The target is the thiamine biosynthesis protein ThiS from Termititenax.

Target sequence: MKITLNGQPQEIADGLNIQSLIEQLNLTSQALVVEYNDTILQQEDWPKTVLSENDRLELIKFCGGG

Starting antibody Fv, with each chain numbered sequentially: VH: EVQLVESGGGLVQPGGSLRLSCAASGFDFKRYEIHWVRQAPGKGLEWVASILALVDSPSYADSVKGRFTISADTSKNTAYLQMNSLRAEDTAVYYCARDKLGEISFDGSHISYGMDYWGQGTLVTVSS VL: DIQMTQSPSSLSASVGDRVTITCRASQSIGNDLAWYQQKPGKAPKLLIYSASSLQSGVPSRFSGSRSGTDFTLTISSLQPEDFATYYCQQDYSTPLTFGQGTKVEIK

Modelled complex:
């Protein structure tokens, strides 16, 4: 399926959720902001949010989070 | 224009408390990480604390953990550093600085932008 | 914690000289390194971000490079206004850490 990641079209496997995508990108140790279709997702919602065709996702790193 | 203005520094006794303010203007405050960085007289730079107001995510240096609290008030575009149980080694100029968030590419890479704007600093002196 | 070992601690150079300052990270940090200039009584000024990217408004005589965990700031032709202390800083993870600084003095 196709999504937009930080303004760029990306092909991803069907059935990924936000948490699975973060793990696939090796980002589990990073402090992240996730904006899913213009809504900031809390970390508890990442495994509950399955990506759909044409979803818009912004993954943003910050330094803190500790 | 982008501005950061620190205030609230002064002379305080050991064990005392002080609250610093970092008033921001000219940018979308909640979408930038705000850092407090201090510099003891004649010494180098030391990171103290950070917050991203967008997700209310504070972090602290070990030297201040449990004594200092960083917070943000987005209605006033202001970050605060509440400093409790102050010690002589906390004597420093305290700067606030902003840091642009880094977008992550699909390969997992990102750009770190650094602290591009700093305030003028505010002096905290902890002395008997 | 990631330690940033900066060298030299100080140097003296003449106007027009090529100056090189190095910084070593105690572990891999990718390109998550910034260089700052600080003049006496002033706040630090960002020179280089992401190891090698020149910040807007910074003269092109400043450049940064990386080889593994070794990072270099180069001033290609030292100017009188470059008298300052220079700091590297990793922004890979908290606690954010600075090198101890390099004081550049003009002969």
């Amino acid at each position: 399926m196709k999504i937009t990641l930080n303004g760029q079209p990306q092909e991803i496997a069907d059935g990924l959720n936000i948490q699975s995508l973060i793990e696939q990108l090796n980002l589990t140790s990073q402090a992240l902001v996730v904006e899913y279709n213009d809504t900031i997702l809390q970390q508890e919602d990442w495994p509950k949010t399955v990506l759909s065709e044409n979803d818009r996702l912004e993954l943003i790193k910050f330094c803190g989070g500790g | 224009e982008v501005q950061l203005v620190e205030s609230g520094g002064g002379l305080v006794q050991p064990g005392g408390s002080l609250r610093l303010s970092c008033a921001a203007s000219g940018f979308d405050f909640k979408r930038y990480e705000i850092h407090w960085v201090r510099q003891a007289p004649g010494k180098g730079l030391e990171w103290v604390a950070s917050i991203l107001a967008l997700v209310d995510s504070p972090s602290y240096a070990d030297s201040v953990k449990g004594r200092f609290t960083i917070s943000a008030d987005t209605s006033k575009n202001t970050a605060y550093l509440q400093m409790n149980s102050l010690r002589a080694e906390d004597t420093a100029v305290y700067y606030c600085a902003r840091d642009k968030l880094g977008e992550i590419s699909f390969d997992g890479s990102h750009i770190s932008y650094g602290m591009d704007y700093w305030g003028q600093g505010t002096l905290v002196t902890v002395s008997s | 914690d990631i330690q940033m070992t900066q060298s030299p601690s100080s140097l003296s150079a003449s106007v027009g000289d090529r100056v090189t300052i190095t910084c070593r990270a105690s572990q891999s940090i990718g390109n998550d390194l910034a260089w700052y200039q600080q003049k006496p009584g002033k706040a630090p000024k960002l020179l280089i971000y992401s190891a090698s990217s020149l910040q807007s408004g910074v003269p092109s005589r400043f450049s940064g490079s990386r080889s593994g965990t070794d990072f270099t700031l180069t001033i290609s032709s030292l100017q009188p206004e470059d008298f300052a202390t220079y700091y590297c800083q990793q922004d890979y993870s908290t606690p954010l850490t600075f090198g101890q600084g390099t004081k550049v003095e003009i002969k």

Every structure and binding outcome here is a computed prediction, and none has been measured.

The first trial pairs heavy-chain H35F with light-chain T94M, and predicted affinity holds level. F35 rests against the target's C63, which the histidine only grazed, while M94 extends the threonine's C63 contact to G64. Heavy-chain S59 gains a hydrogen bond, but light-chain Y92 loses one and light-chain L96 slips off C63. Gains and losses may cancel, and the starting design remains the incumbent.

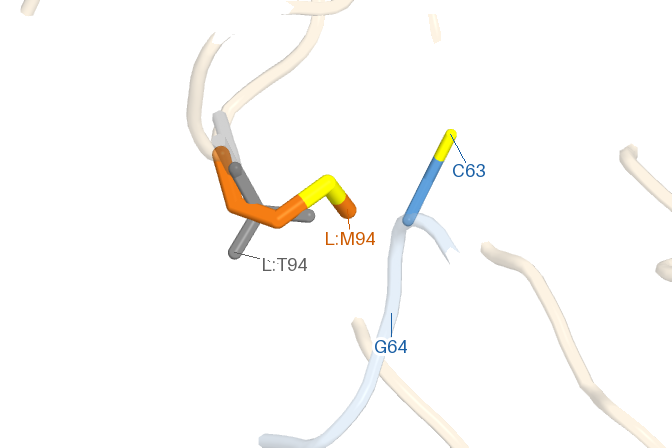
Light-chain T94M beside the target's C63 and G64, with the old side chain in gray, the new one in orange and target residues in blue. Here and below, any dashes link polar atoms that lie close in one sampled model; the text counts only contacts that most of the models share.

With heavy-chain G108M and light-chain L96F, the design ranks far worse. G108 lay at the edge of the target's L25 and L27, and L96 sat against C63. The variant cannot be placed reliably on the target, so its contacts are unknown. Both swaps add bulk, making crowding plausible, but neither can be singled out.

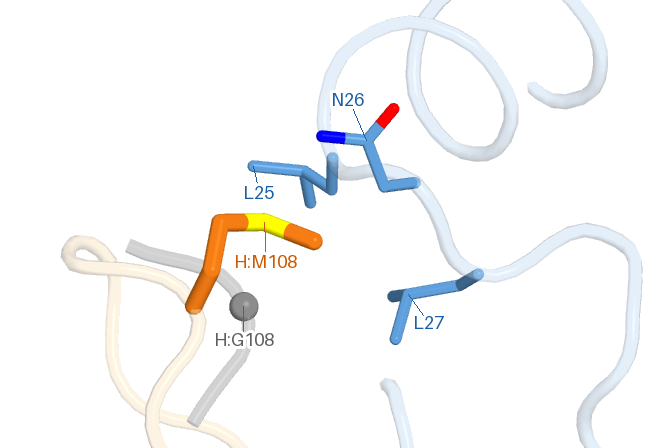
Heavy-chain G108M near the target's L25, N26 and L27, with the variant overlaid on the earlier design's pose.

Heavy-chain V55I/F106Y is predicted to stabilize the complex. In CDR-H2, I55 meets the target's V33 and F62, as valine did. In CDR-H3, Y106 keeps the ring's contacts with the target's L5, Q10 and I12, adds L21 and hydrogen-bonds to Q24. Tyrosine suits a greasy patch with a polar rim, though the swaps share the credit. Heavy-chain S57 loses a hydrogen bond to the target's G65, but the pair is carried forward as the new incumbent.

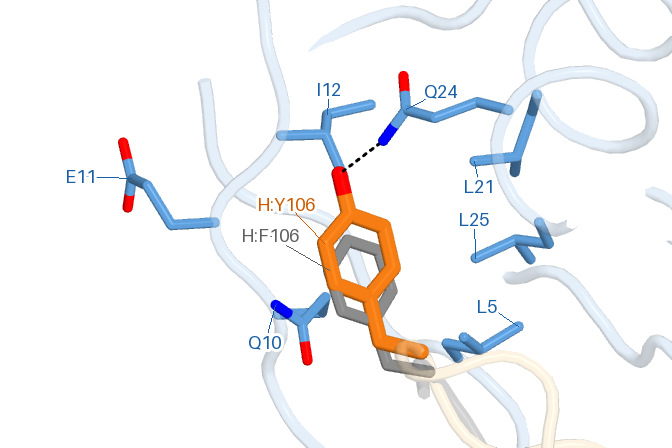
Heavy-chain F106Y among the target's L5, Q10, I12, L21, Q24 and L25.

Light-chain L96V leaves predicted affinity about where it was. Valine still reaches the target's C63, and light-chain T94 picks up G64. A smaller hydrophobic side chain seems adequate at this CDR-L3 position, but the incumbent keeps its leucine.

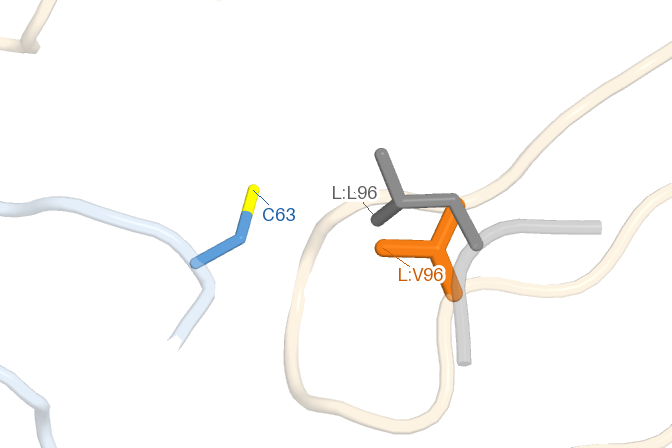
Light-chain L96V next to the target's C63.

Next comes heavy-chain D99Q/I104V, and predicted affinity rises. Position 99 sheds a negative charge and still only brushes the target's C63. V104 retains the backbone hydrogen bonds to the target's N6 and L59 and the contacts with L27 and L59, while losing touch with K61. These contacts do not explain the gain or say which swap supplies it. Both join the incumbent.

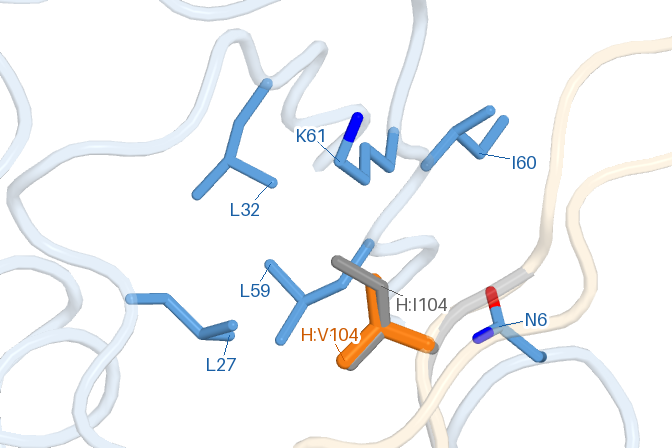
Heavy-chain I104V facing the target's N6, L27, L59 and K61.

Heavy-chain V104M, on its own, ranks worse. Methionine preserves the backbone bonds and even recovers the contact with the target's K61, so touching more is not enough. This residue pairs with a target strand at L59, and valine's compact, branched side chain may favor that extended shape better than a long, flexible one. Valine stays.

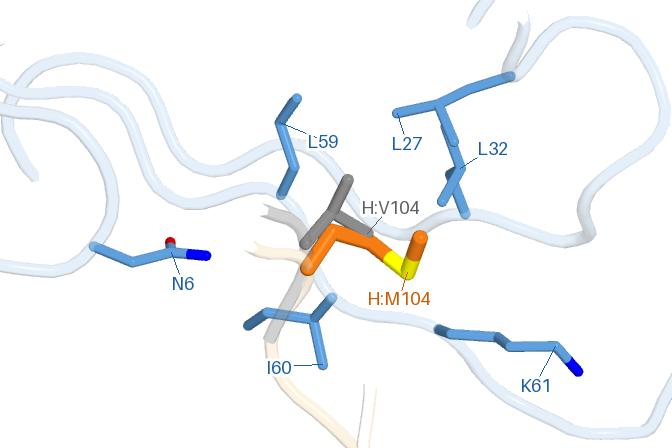
Heavy-chain V104M with the target's N6, L27, L59 and K61.

For light-chain Y92F/S93I, predicted affinity is essentially unchanged. Y92 had only glancing contact with the target's Q30 and K61, whereas F92 hydrogen-bonds to K61 through its backbone. I93 skims C63, as serine did, along with S29. The added hydrophobicity apparently finds little to bury itself against, and neither swap is kept.

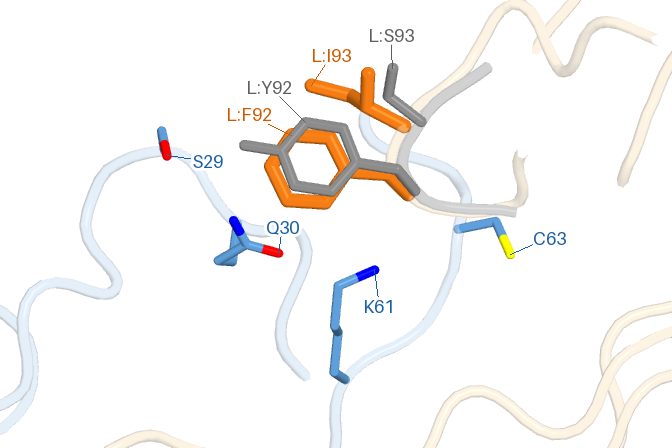
Light-chain Y92F/S93I near the target's S29, Q30, K61 and C63.

Heavy-chain V104R makes predicted affinity fall steeply. The backbone bonds survive, as does the contact with the target's L27, but the side chain no longer nestles against L59. A long, charged residue is probably a poor match for two leucines, especially with the target's positive K61 nearby. The incumbent stands.

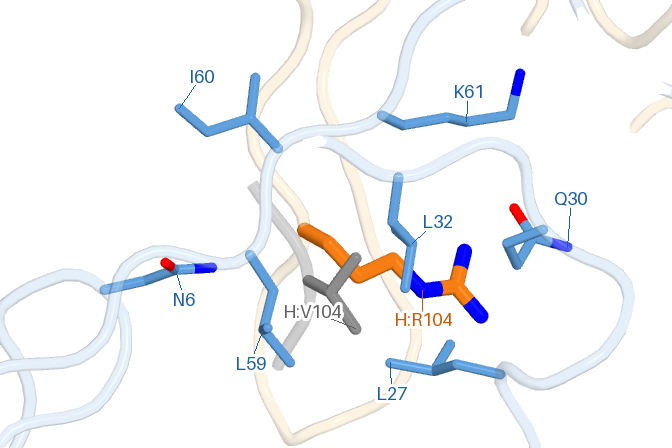
Heavy-chain V104R amid the target's N6, L27, L59 and K61.

Heavy-chain R31K/G102E is predicted to destabilize the complex severely. In CDR-H1, R31 formed a salt bridge with the target's E35, but lysine finds no lasting partner despite carrying the same charge. E102 keeps glycine's backbone bond to the target's K61 and also leans against that residue. The broken salt bridge is a natural suspect, though the glutamate could contribute too. Both swaps are dropped.

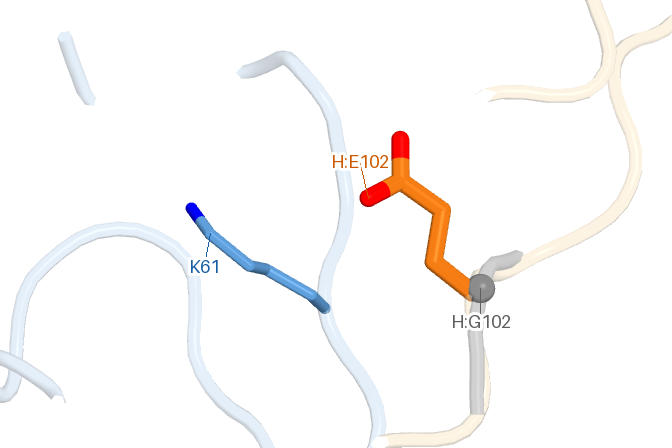
Heavy-chain G102E alongside the target's K61.

Predicted affinity decreases with heavy-chain V104A/Y106K. Alanine keeps valine's partners, albeit with less surface to offer them. Y106 had spread across the target's L5, Q10, I12, L21 and L25 and bonded to Q24, while lysine merely grazes L5, Q10 and L25. Heavy-chain E103 also loses the target's N6. Removing the ring likely matters, but its cost cannot be separated from alanine's, and the incumbent is retained.

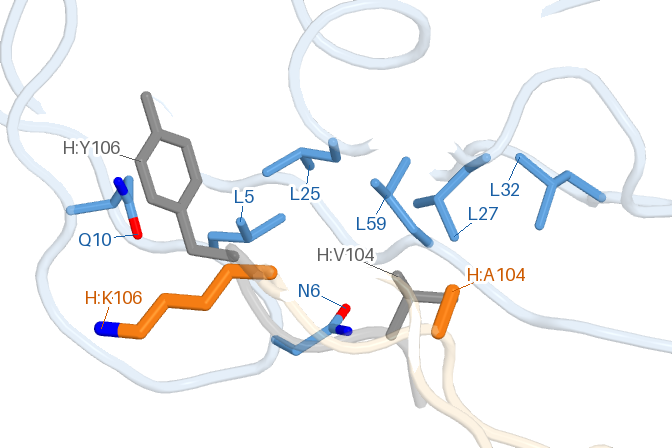
Heavy-chain V104A/Y106K with the target's L5, N6, Q10, L25, L27 and L59.

The single swap heavy-chain E33L ranks worse and is set aside. Leucine lies against the target's F62 and C63 just as glutamate did, but its side chain cannot make the hydrogen bonds to the backbone of C63 and G64. This CDR-H1 position seems to need a polar group that can grip the target's C-terminal tail.

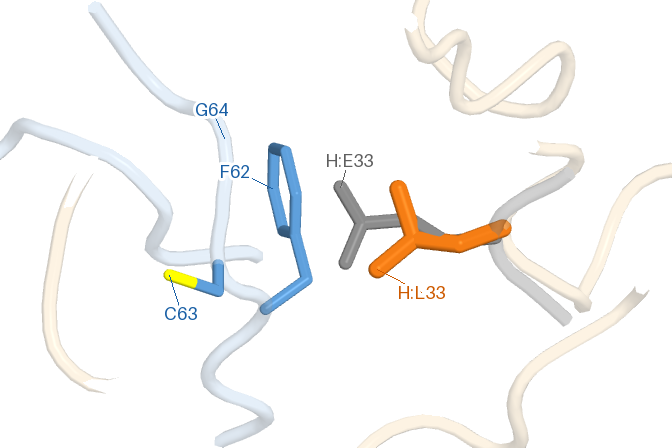
Heavy-chain E33L beside the target's F62, C63 and G64.

Heavy-chain L52V brings no clear shift in predicted affinity. Both side chains touch the target's F62. Small changes ripple outward, including a new salt bridge from heavy-chain R31 to the target's E58 and a lost bond from heavy-chain E33 to G64. Either hydrophobic residue appears to serve here, and leucine remains.

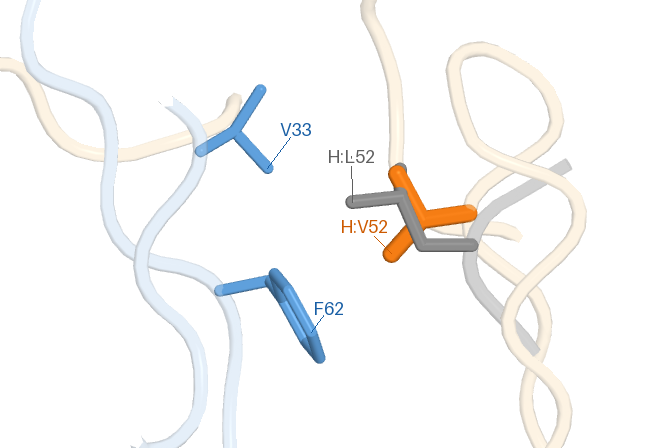
Heavy-chain L52V near the target's V33 and F62.

Combining heavy-chain S57F with light-chain Y92S gives a design that ranks about even with the incumbent. F57 adds the target's G65 to serine's F62 contact, while S92 gives up the tyrosine's faint hold on Q30 and K61. The salt bridge from heavy-chain R31 to the target's E58 appears again. Both positions may be tolerant, or the swaps may offset each other. Neither is adopted.

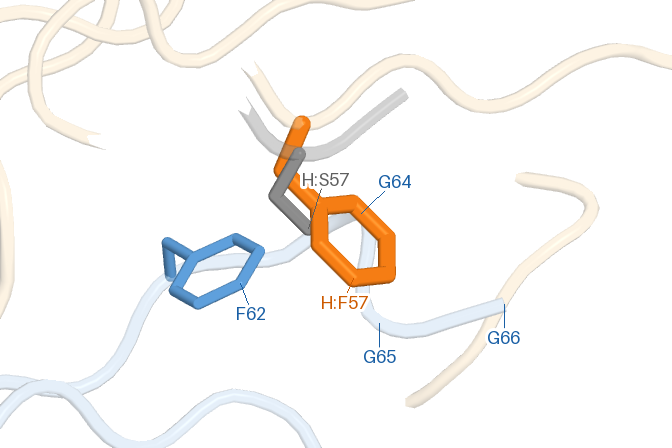
Heavy-chain S57F by the target's F62, G64, G65 and G66.

With heavy-chain G102R, predicted affinity increases. Arginine keeps the backbone bond to the target's K61 and lays its long side chain against K61 and C63, where glycine had none to offer. Heavy-chain V104 regains K61, although heavy-chain H110 loses it and Y106 lets go of the target's L5 and L25. No new salt bridge forms, so the benefit may come from covering surface out to C63, which the earlier glutamate did not reach. R102 enters the incumbent.

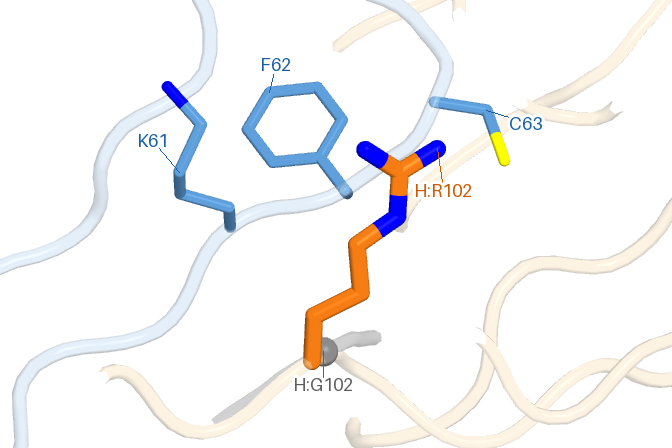
Heavy-chain G102R against the target's K61, F62 and C63.

Light-chain T94R leaves the ranking much the same. Threonine only skirted the target's C63 and G64, and arginine does likewise while also brushing F62. Light-chain D91 and Y92 gain backbone bonds to the target's G64 and G66, as heavy-chain E33 loses its bond to G64. The tail seems to trade partners without net benefit, so the swap is not kept.

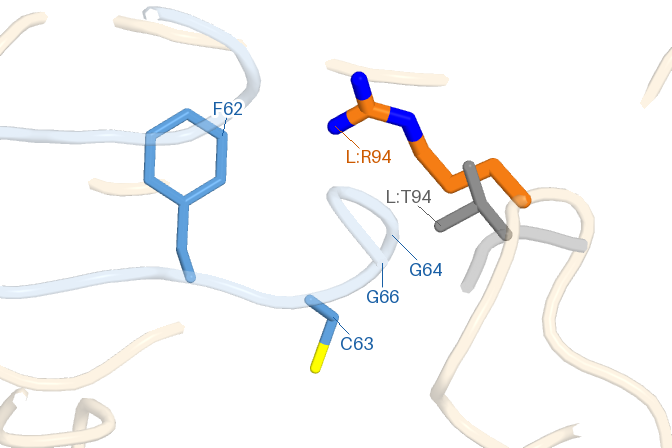
Light-chain T94R near the target's F62, C63, G64 and G66.

Heavy-chain L101S is predicted to destabilize the complex. Leucine sat against I60 on the target's strand, whereas serine hardly reaches I60 or K61. Heavy-chain E33 also loses its bond to the target's G64, and heavy-chain I55 loses contact with I40. A small polar residue probably leaves this hydrophobic spot poorly covered, and the incumbent holds.

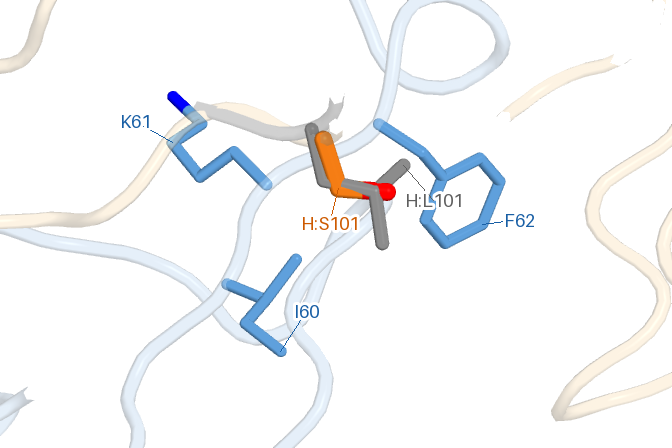
Heavy-chain L101S next to the target's I60, K61 and F62.

The best design overall carries heavy-chain V55I/D99Q/G102R/I104V/F106Y with the original light chain. It ranks far better than the start, and its interface is predicted with confidence.

Final sequence: VH: EVQLVESGGGLVQPGGSLRLSCAASGFDFKRYEIHWVRQAPGKGLEWVASILALIDSPSYADSVKGRFTISADTSKNTAYLQMNSLRAEDTAVYYCARQKLREVSYDGSHISYGMDYWGQGTLVTVSS VL: DIQMTQSPSSLSASVGDRVTITCRASQSIGNDLAWYQQKPGKAPKLLIYSASSLQSGVPSRFSGSRSGTDFTLTISSLQPEDFATYYCQQDYSTPLTFGQGTKVEIK

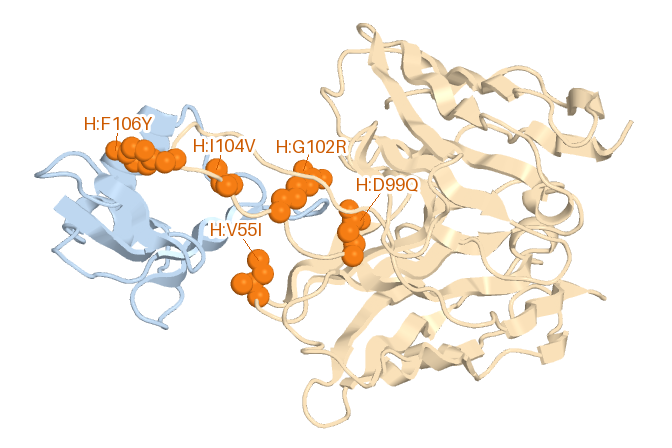
The whole final complex, with the target in pale blue, the binder in pale orange and the side chains that differ from the start as orange spheres.

The predictions favor a binder whose CDR-H3 pairs backbone to backbone with the target's strand at L59 and K61. Along that heavy-chain loop, they prefer a hydrophobic leucine at 101 for the target's I60, arginine at 102 to cover K61 and C63, and a compact, branched valine at 104 for L27 and L59. Heavy-chain 106 fares best in designs with tyrosine, its ring against the target's I12 and L21 and its hydroxyl able to reach polar groups such as Q24.

Around that core, the favored designs keep heavy-chain E33 bonded to the target's tail backbone and heavy-chain R31 paired with the target's E35. Aliphatic residues at heavy-chain 52, 54 and 55 cover the target's V33, I40 and F62. The light chain contributes mainly a modest hydrophobic contact from position 96 to the target's C63, and none of the variants with light-chain swaps improves the ranking.

The predictions argue against methionine or arginine at heavy-chain 104, serine at 101 and leucine at 33. Heavy-chain R31K/G102E, heavy-chain V104A/Y106K, and heavy-chain G108M with light-chain L96F are disfavored as pairs, with the blame unresolved within each. Extra contacts alone are an unreliable guide, since several variants add them with no rise in predicted affinity.